Tuning a nanobody against a jacalin-type lectin domain

The target was the Jacalin-type lectin domain-containing protein from Lotharella globosa.

Target sequence, possibly one domain of the protein: MFCPNLLDVAVTGTHVERHDLGSITGRDFRDLYCMWTYNTEIEFDGDLVGLATGFTTAYSPGNCVEDVSQVTSASFASELRFAGSLMENGTAKDFTSPLEYIGKVDELGDISGGKFIFTEGALGSLLVDGVYGGNGTYEGEIAIDDVFVV

Starting nanobody, numbered sequentially along the chain: QVQLVESGGGLVQAGGSLRLSCAVSGRTLDVGAVGWFRQAPGKEREFVATIRWFFGATLYADSVKGRFTISRDTAKNMVFLQMNSLKIEDTALYYCAVAETVTKDFNTEPSDYDYWGQGTQVTVSS

The two are predicted to dock like this:
């Protein structure tokens, strides 16, 4: 079902992500993975301006190590809530939305296959690039449901 | 705000070893990378080594590569610099520093770092 007011908007910008390793816990899963959890905060700038907060679950091969510094790769999924604005043609449209962030991280900390996925307040997915726990970029298209405009 | 306290400096004979420690406290959510820098009298602050906080990727200055090892213990919020095969030219005041953000080019310039410790003196003799 499409609403005439829900048009996709092209967006690009930057993000800074912070992962609180002081909150990290690890749990072995069947000698196949370590499942890590920790708090996550992502600051958006550019066509999206705002803050997303929540937590990340990350999976690394093999059993949990005592020091996460020994992890050389992981897949991750973050469950976040975005609050901020879409900047379009010089105007700001404030909204909130659940935000899923998924991807993989290599031994240098570089993100591959990264996506920001909006599934309720806004709809769409953005390609994400950059350094995990650092700076990056996003680009893609989203539509904002007027029901969630604040 | 992040706060840093170095320790482990001292006097050591050439060829010897020292291990520096840096205790990181405050908002550790803001830690993206930790680096070590050094400053000899009359010289500018020089990059030594850096480590990305989450996955532990490292980069070293050419002058210390193979002799120094940076590491961190995220459970204890500590960063270490193991210095082996010390030379007289390694004599300097050693600083640890935190960068809130990291880039793919690694943080090798003092201007990339947001918080600094007070420094710990390393003196290599004979």
């Amino acid at each position: 079902m499409f609403c005439p007011n829900l048009l996709d908007v092209a967006v690009t910008g930057t993000h800074v992500e912070r992962h609180d390793l002081g909150s990290i816990t690890g749990r072995d899963f069947r000698d196949l993975y370590c499942m890590w959890t920790y708090n996550t905060e992502i600051e958006f700038d550019g066509d999206l301006v705002g803050l997303a907060t929540g937590f990340t679950t990350a999976y690394s091969p093999g059993n949990c190590v005592e020091d996460v510094s020994q992890v050389t790769s992981a897949s991750f999924a973050s469950e976040l809530r975005f609050a901020g604005s879409l900047m379009e043609n010089g105007t700001a449209k404030d909204f909130t939305s659940p935000l899923e962030y998924i991807g993989k991280v290599d031994e240098l900390g570089d993100i591959s296959g990264g996506k920001f996925i909006f599934t309720e307040g806004a709809l769409g997915s953005l390609l994400v690039d950059g350094v995990y726990g650092g700076n990056g970029t996003y680009e893609g298209e989203i539509a904002i449901d007027d029901v969630f405009v604040v | 705000q992040v706060q840093l306290v170095e320790s482990g400096g001292g006097l050591v004979q050439a060829g010897g070893s020292l291990r520096l420690s840096c205790a990181v406290s405050g908002r550790t959510l803001d830690v993206g990378a930790v680096g070590w820098f050094r400053q000899a009298p009359g010289k500018e602050r020089e990059f030594v080594a850096t480590i990305r906080w989450f996955f532990g990727a490292t980069l070293y200055a050419d002058s210390v590569k193979g002799r120094f090892t940076i590491s961190r213990d995220t459970a204890k919020n500590m960063v270490f610099l193991q210095m082996n095969s010390l030379k007289i030219e390694d004599t300097a005041l050693y600083y640890c520093a935190v960068a809130e953000t990291v880039t793919k080019d690694f943080n090798t310039e003092p201007s990339d770092y947001d918080y600094w410790g007070q420094g710990t003196q390393v003196t290599v003799s004979s």

Every structure here was modeled, and every binding outcome was a prediction from those models rather than a measurement.

The first candidate carried two changes to the binder, R27G and F54L. In CDR1, R27 had formed a salt bridge with target E41, while F54 in CDR2 had rested against target L21, Y38 and Y132. The candidate was predicted to bind more weakly than the starting design, which remained the running best. It could not be placed reliably on the target, so its contacts were unknown. Losing the charge pair or the aromatic ring could have been responsible.

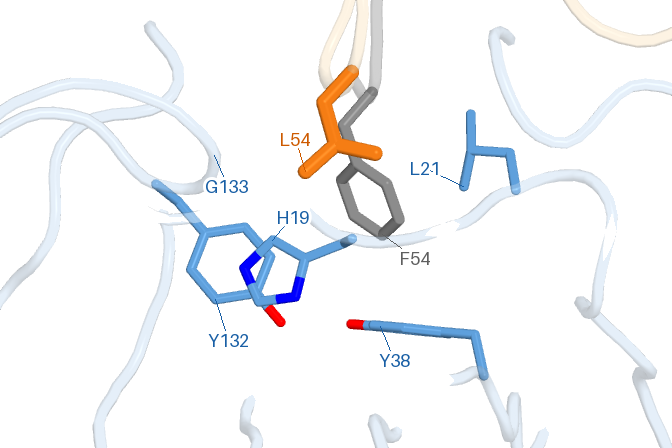
F54L is shown with the old side chain in gray, the new one in orange, and target H19, L21, Y38, Y132 and G133 in blue. Throughout, dashed lines are the polar contacts of just the one model drawn; only those that persist from model to model count as bonds in the text.

Next came A57G, which removed a CDR2 methyl group that had touched target L108. This was predicted to bind far more tightly, and it became the running best. The glycine only grazed target E107, but binder I51 now met target S69, and binder F55 reached target A58 and V68, while binder T101 slipped from target N135. Glycine's flexible backbone may have let the loop settle differently, to the benefit of its neighbors.

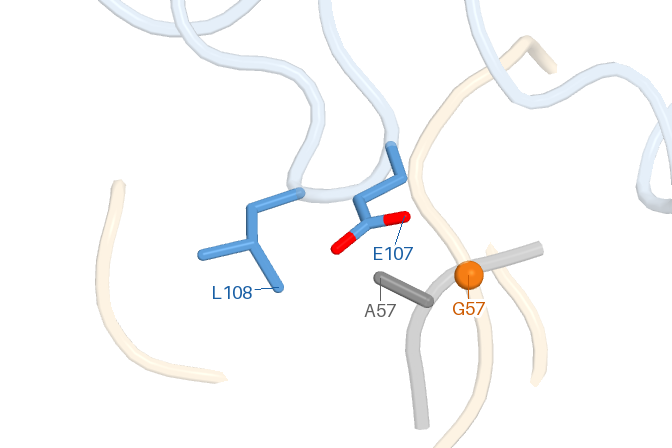
A57G is shown beside target E107 and L108.

With A57G in place, N107K put a positive charge at a CDR3 position that had no lasting contact with the target. The change was predicted to be deleterious and was dropped. The lysine made no lasting contact either. Elsewhere, binder G57 gained a backbone hydrogen bond with target S69, and binder T101 returned to target N135, so the contacts did not explain the result.

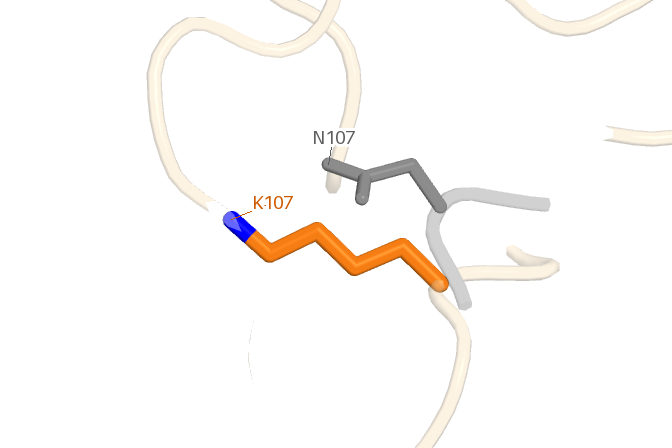
N107K is shown with no target residue near enough to draw.

L29G removed a CDR1 side chain that had lain across target R18, H19, D20 and E41. The change was predicted to be neutral, and the running best kept its leucine. Glycine had no stable hold on the target, but binder F55 picked up target Y38, and framework R72 formed a salt bridge with target D67. Those gains may have offset the loss, or the leucine may have contributed less than its contacts suggested.

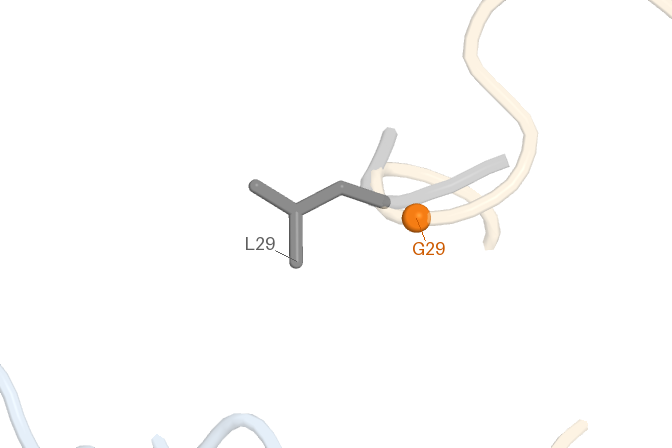
L29G is shown with the old binder laid onto the new pose and no target residue within drawing range.

Next door in CDR1, T28K replaced a threonine that had made no regular contact with the target. This was expected to reduce affinity and was set aside. The lysine also found no partner. Binder T101 gained contact with target G134, while framework T74 lost a hydrogen bond to the backbone of target V68. A shift in the binder's seating might have been the cost, though the link was indirect.

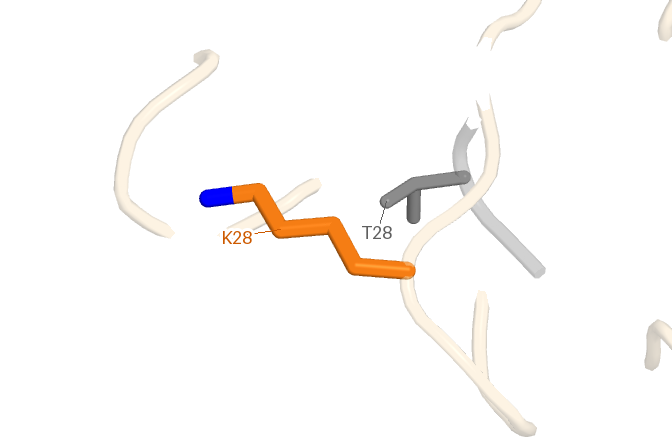
T28K is shown with the old binder superimposed on the new pose and no target residue close enough to appear.

G32L added a branched, nonpolar side chain to CDR1, where glycine had not consistently touched the target. The candidate was predicted to bind more tightly and took over as the running best. The leucine lay against target G134, with no other contacts gained or lost. Because a glycine leaves its backbone accessible, the leucine probably covered a patch of target that had gone unused.

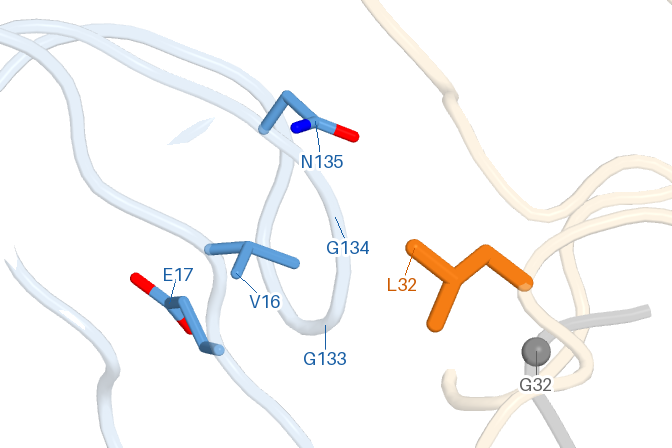
G32L is shown with target V16, E17, G133, G134 and N135.

On that background, V102A and T103D came together in CDR3. Binder V102 had leaned on target V131 and hydrogen bonded through its backbone to target N135, while T103 had only brushed those residues. The pair was predicted to be beneficial, and both changes joined the running best. Alanine gave up the V131 contact but kept the hydrogen bonds, and aspartate touched as lightly as threonine had. This suggested that the backbone mattered more than the side chain at position 102, although neither change could be credited alone and the contacts did not explain the gain.

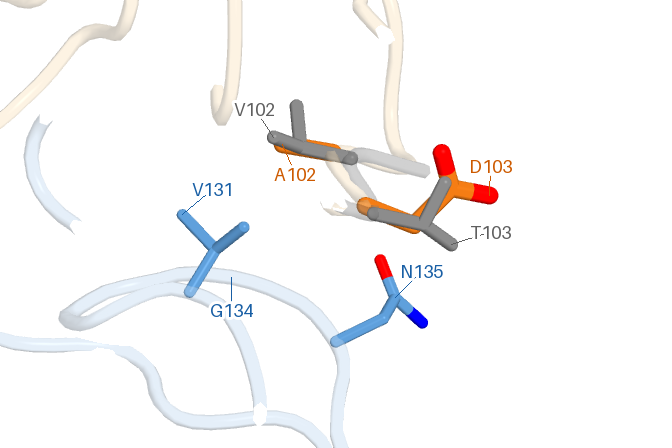
V102A and T103D are shown with target V131, G134 and N135.

The next candidate combined L32F with F55A. Binder L32 had covered target G134, and F55 in CDR2 had nestled among target V68, V71, A74, V105 and Y132. It was predicted to bind far more weakly and was discarded. The new F32 spread over target V16, R18, G133 and G134, but A55 reached only target G109. Binder L29 also left target D20, and binder T74 lost its hydrogen bonds to target D67. Emptying the hydrophobic pocket around position 55 seemed the likelier cause, though the changes were not separated.

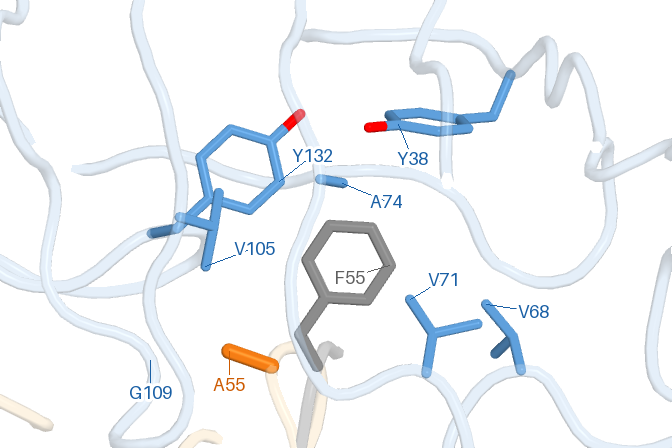
F55A is shown among target Y38, V68, V71, A74, V105, G109 and Y132.

D30Q and R52S each removed a charge from the binder. D30 in CDR1 had paired with target R18. R52 in CDR2 had formed a salt bridge with target D110, donated a hydrogen bond to the backbone of target L108 and lain against target V131. Together they were expected to reduce affinity greatly, and neither was kept. Glutamine scarcely reached R18, serine made no stable contact, and binder T74 lost its bonds to target D67. The missing salt bridges probably accounted for much of the damage, in unknown shares.

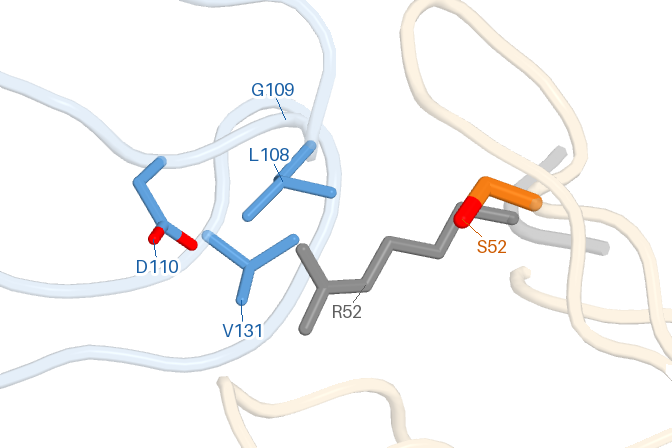
R52S is shown with target L108, G109, D110 and V131.

Another candidate paired R52Y with F55Q, replacing the arginine that engaged target L108, D110 and V131 and the phenylalanine in the target's hydrophobic pocket. The combination was predicted to be strongly deleterious, so the running best stood. No dependable model of this complex emerged. On chemical grounds, tyrosine could not supply arginine's charge, and polar glutamine would probably suit a valine-lined pocket poorly.

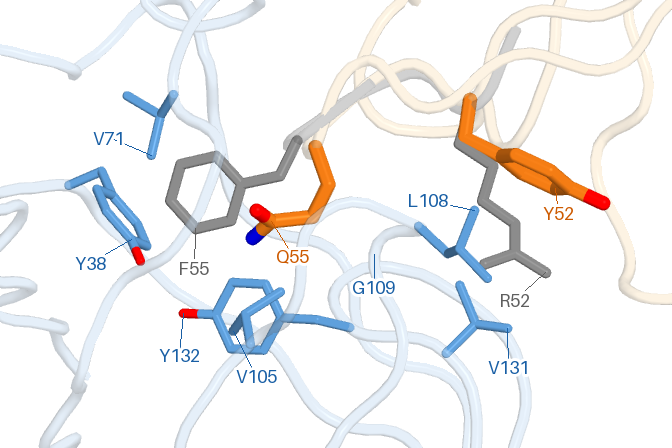
F55Q and R52Y are laid onto the earlier design's pose, with target Y38, V71, V105, L108, G109, V131 and Y132.

F54Q and F55Y made adjacent CDR2 residues more polar. F54 had contacted target H19, L21, Y38 and Y132, and F55 had filled the neighboring pocket. This candidate was predicted to bind much more weakly and went no further. Q54 hydrogen bonded to the backbone of target H19 but lost Y38 and Y132. Y55 bonded to the backbones of target V71 and S73 but lost V68 and A74, and binder W53 came away from target L21. The new hydrogen bonds apparently did not repay the lost nonpolar contact, perhaps because polar groups must shed water to form them.

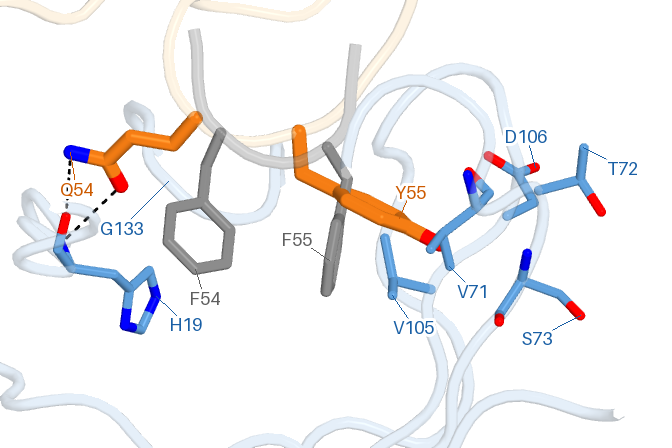
F55Y and F54Q are shown with target H19, V71, T72, S73, V105, D106 and G133.

Then came L32R with F55W, putting a charge where leucine had met target G134 and a larger ring where phenylalanine had occupied the pocket. The pair was expected to reduce affinity sharply and was not adopted. Tryptophan stayed in the pocket, adding target W36 and A58 while losing V105. Arginine hydrogen bonded to the backbone of target E17 but sat close to the positive charge of target R18. Repulsion, an oversized ring or both could have been at fault.

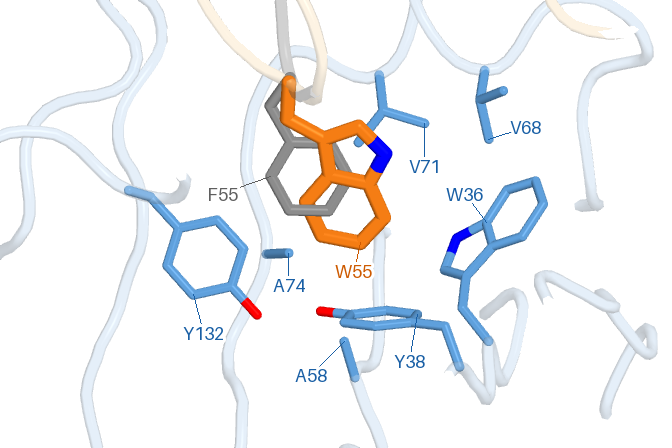
F55W is shown among target W36, Y38, A58, V68, V71, A74 and Y132.

In CDR3, T101Y enlarged a residue that had just skimmed target N135. The change was predicted to be neutral, and threonine stayed. Tyrosine made fuller contact with N135, but laying a ring against that polar residue seemingly offered little.

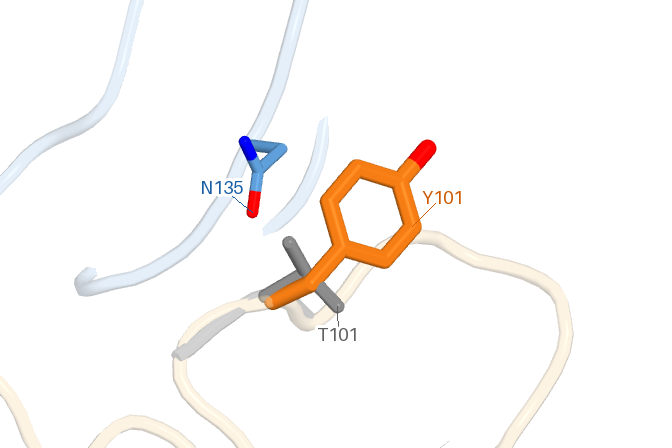
T101Y is shown beside target N135.

D103F replaced a CDR3 aspartate in light contact with target V131 and N135. It was expected to leave affinity about the same and was not carried forward. The phenylalanine settled against N135. That such different side chains fared alike suggested that this position needed neither a charge nor a ring.

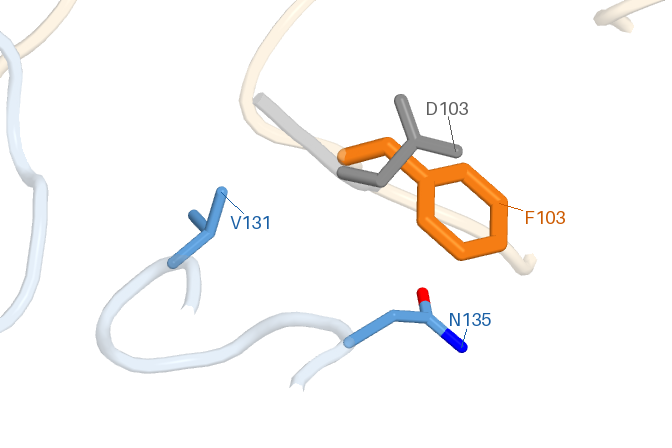
D103F is shown with target V131 and N135.

G57M put a long, flexible side chain into CDR2, where glycine had only grazed target E107 and L108. The candidate was predicted to bind about as tightly as the running best, which kept glycine. Methionine stretched along target T72, E107, L108 and G109, and binder K104 gained contact with target V131. Small size alone therefore seemed unlikely to explain glycine's earlier advantage over alanine. Methionine's extra contacts may have made up for lost backbone freedom.

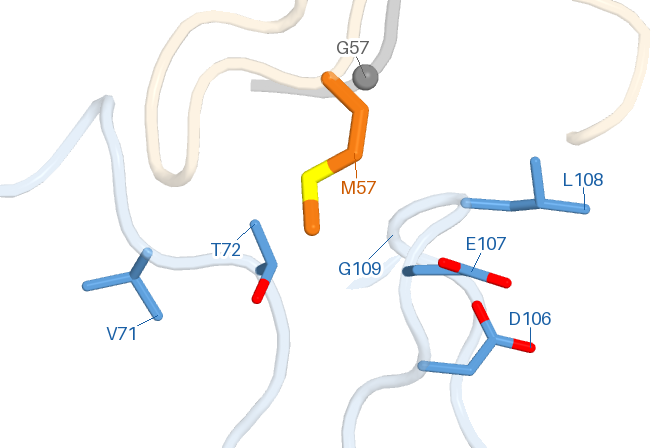
G57M is shown with target V71, T72, D106, E107, L108 and G109.

F54Y added a hydroxyl to the binder ring that had sat against target H19, L21, Y38 and Y132. This was predicted to be deleterious, and phenylalanine was retained. Tyrosine hydrogen bonded to the backbone of target H19 and touched G133, but left Y38 and Y132, much as glutamine had. Binder W53 lost target L21, and binder F55 lost target V68. Satisfying the hydroxyl may have drawn the ring away from its aromatic partners and unsettled the loop.

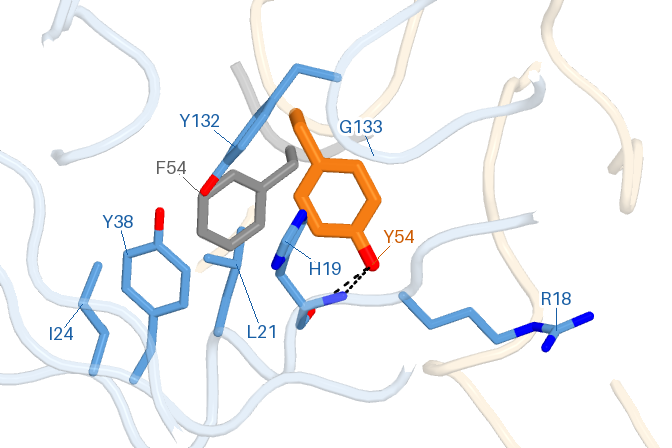
F54Y is shown with target R18, H19, L21, I24, Y38, Y132 and G133.

L32R and W53R introduced arginines where binder L32 had touched target G134 and binder W53 had touched target L21. The candidate was predicted to bind far more weakly and was rejected. R53 still reached L21, while R32 again sat near target R18, and several surrounding contacts rearranged. The recurrence made charge repulsion a plausible cause, but L32R was never tried alone, and losing the tryptophan could also have mattered.

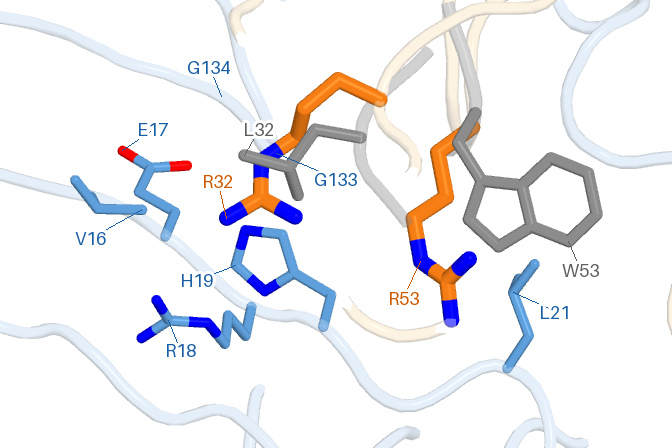
L32R and W53R are shown with target V16, E17, R18, H19, L21, G133 and G134.

R52T shortened the CDR2 residue that had paired with target D110, bonded to the backbone of target L108 and rested on target V131. It was expected to reduce affinity greatly, leaving the running best unchanged. Threonine made only glancing contact with L108 and V131, without the salt bridge or hydrogen bond, and binder L29 lost target D20. As a lone change, it gave the clearest sign that arginine's reach and charge probably mattered, in keeping with the serine and tyrosine candidates.

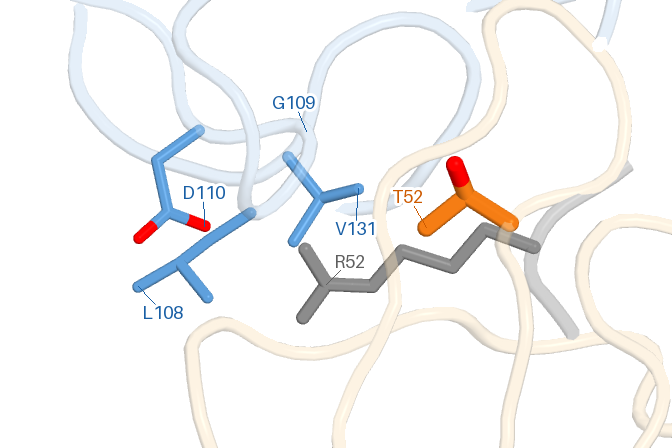
R52T is shown with target L108, G109, D110 and V131.

The best design overall thus carried G32L, A57G, V102A and T103D. It was predicted to bind far more tightly than the starting nanobody, and its interface was modeled with confidence.

Its sequence was: QVQLVESGGGLVQAGGSLRLSCAVSGRTLDVLAVGWFRQAPGKEREFVATIRWFFGGTLYADSVKGRFTISRDTAKNMVFLQMNSLKIEDTALYYCAVAETADKDFNTEPSDYDYWGQGTQVTVSS

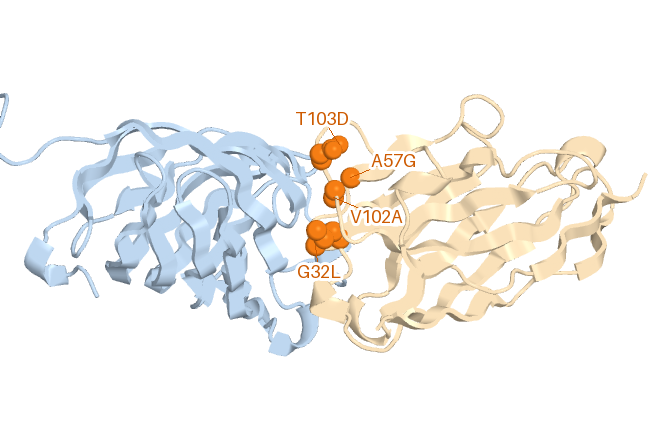
The whole final complex is shown with the target in pale blue, the binder in pale orange and the side chains that differ from the start as orange spheres.

So what did this target want from a binder? Above all, the predictions favored a CDR2 with arginine at 52 to reach target D110, and phenylalanines at 54 and 55. The first ring lay against target H19, L21, Y38 and Y132, and the second filled the pocket of target V68, V71, A74, V105 and Y132. Beside them, binder W53 covered target L21, and glycine at 57 outperformed alanine, with methionine about as good as glycine.

Around that core, the predictions favored leucine at binder position 32, over target G134. The best design also kept salt bridges from binder D30 to target R18 and from binder K104 to target D129, along with hydrogen bonds from the backbone of binder A102 to target N135 and from framework T74 to target D67, although none of these was tested in isolation. Binder positions 29, 101 and 103 each tolerated a very different side chain.

The predictions argued against replacing binder R52, making position 54 polar, or placing lysine at 28 or 107. With less certainty, because the evidence came from paired changes, they also argued against shrinking, enlarging or adding polarity to binder F55, and against a positive charge at 32, next to target R18.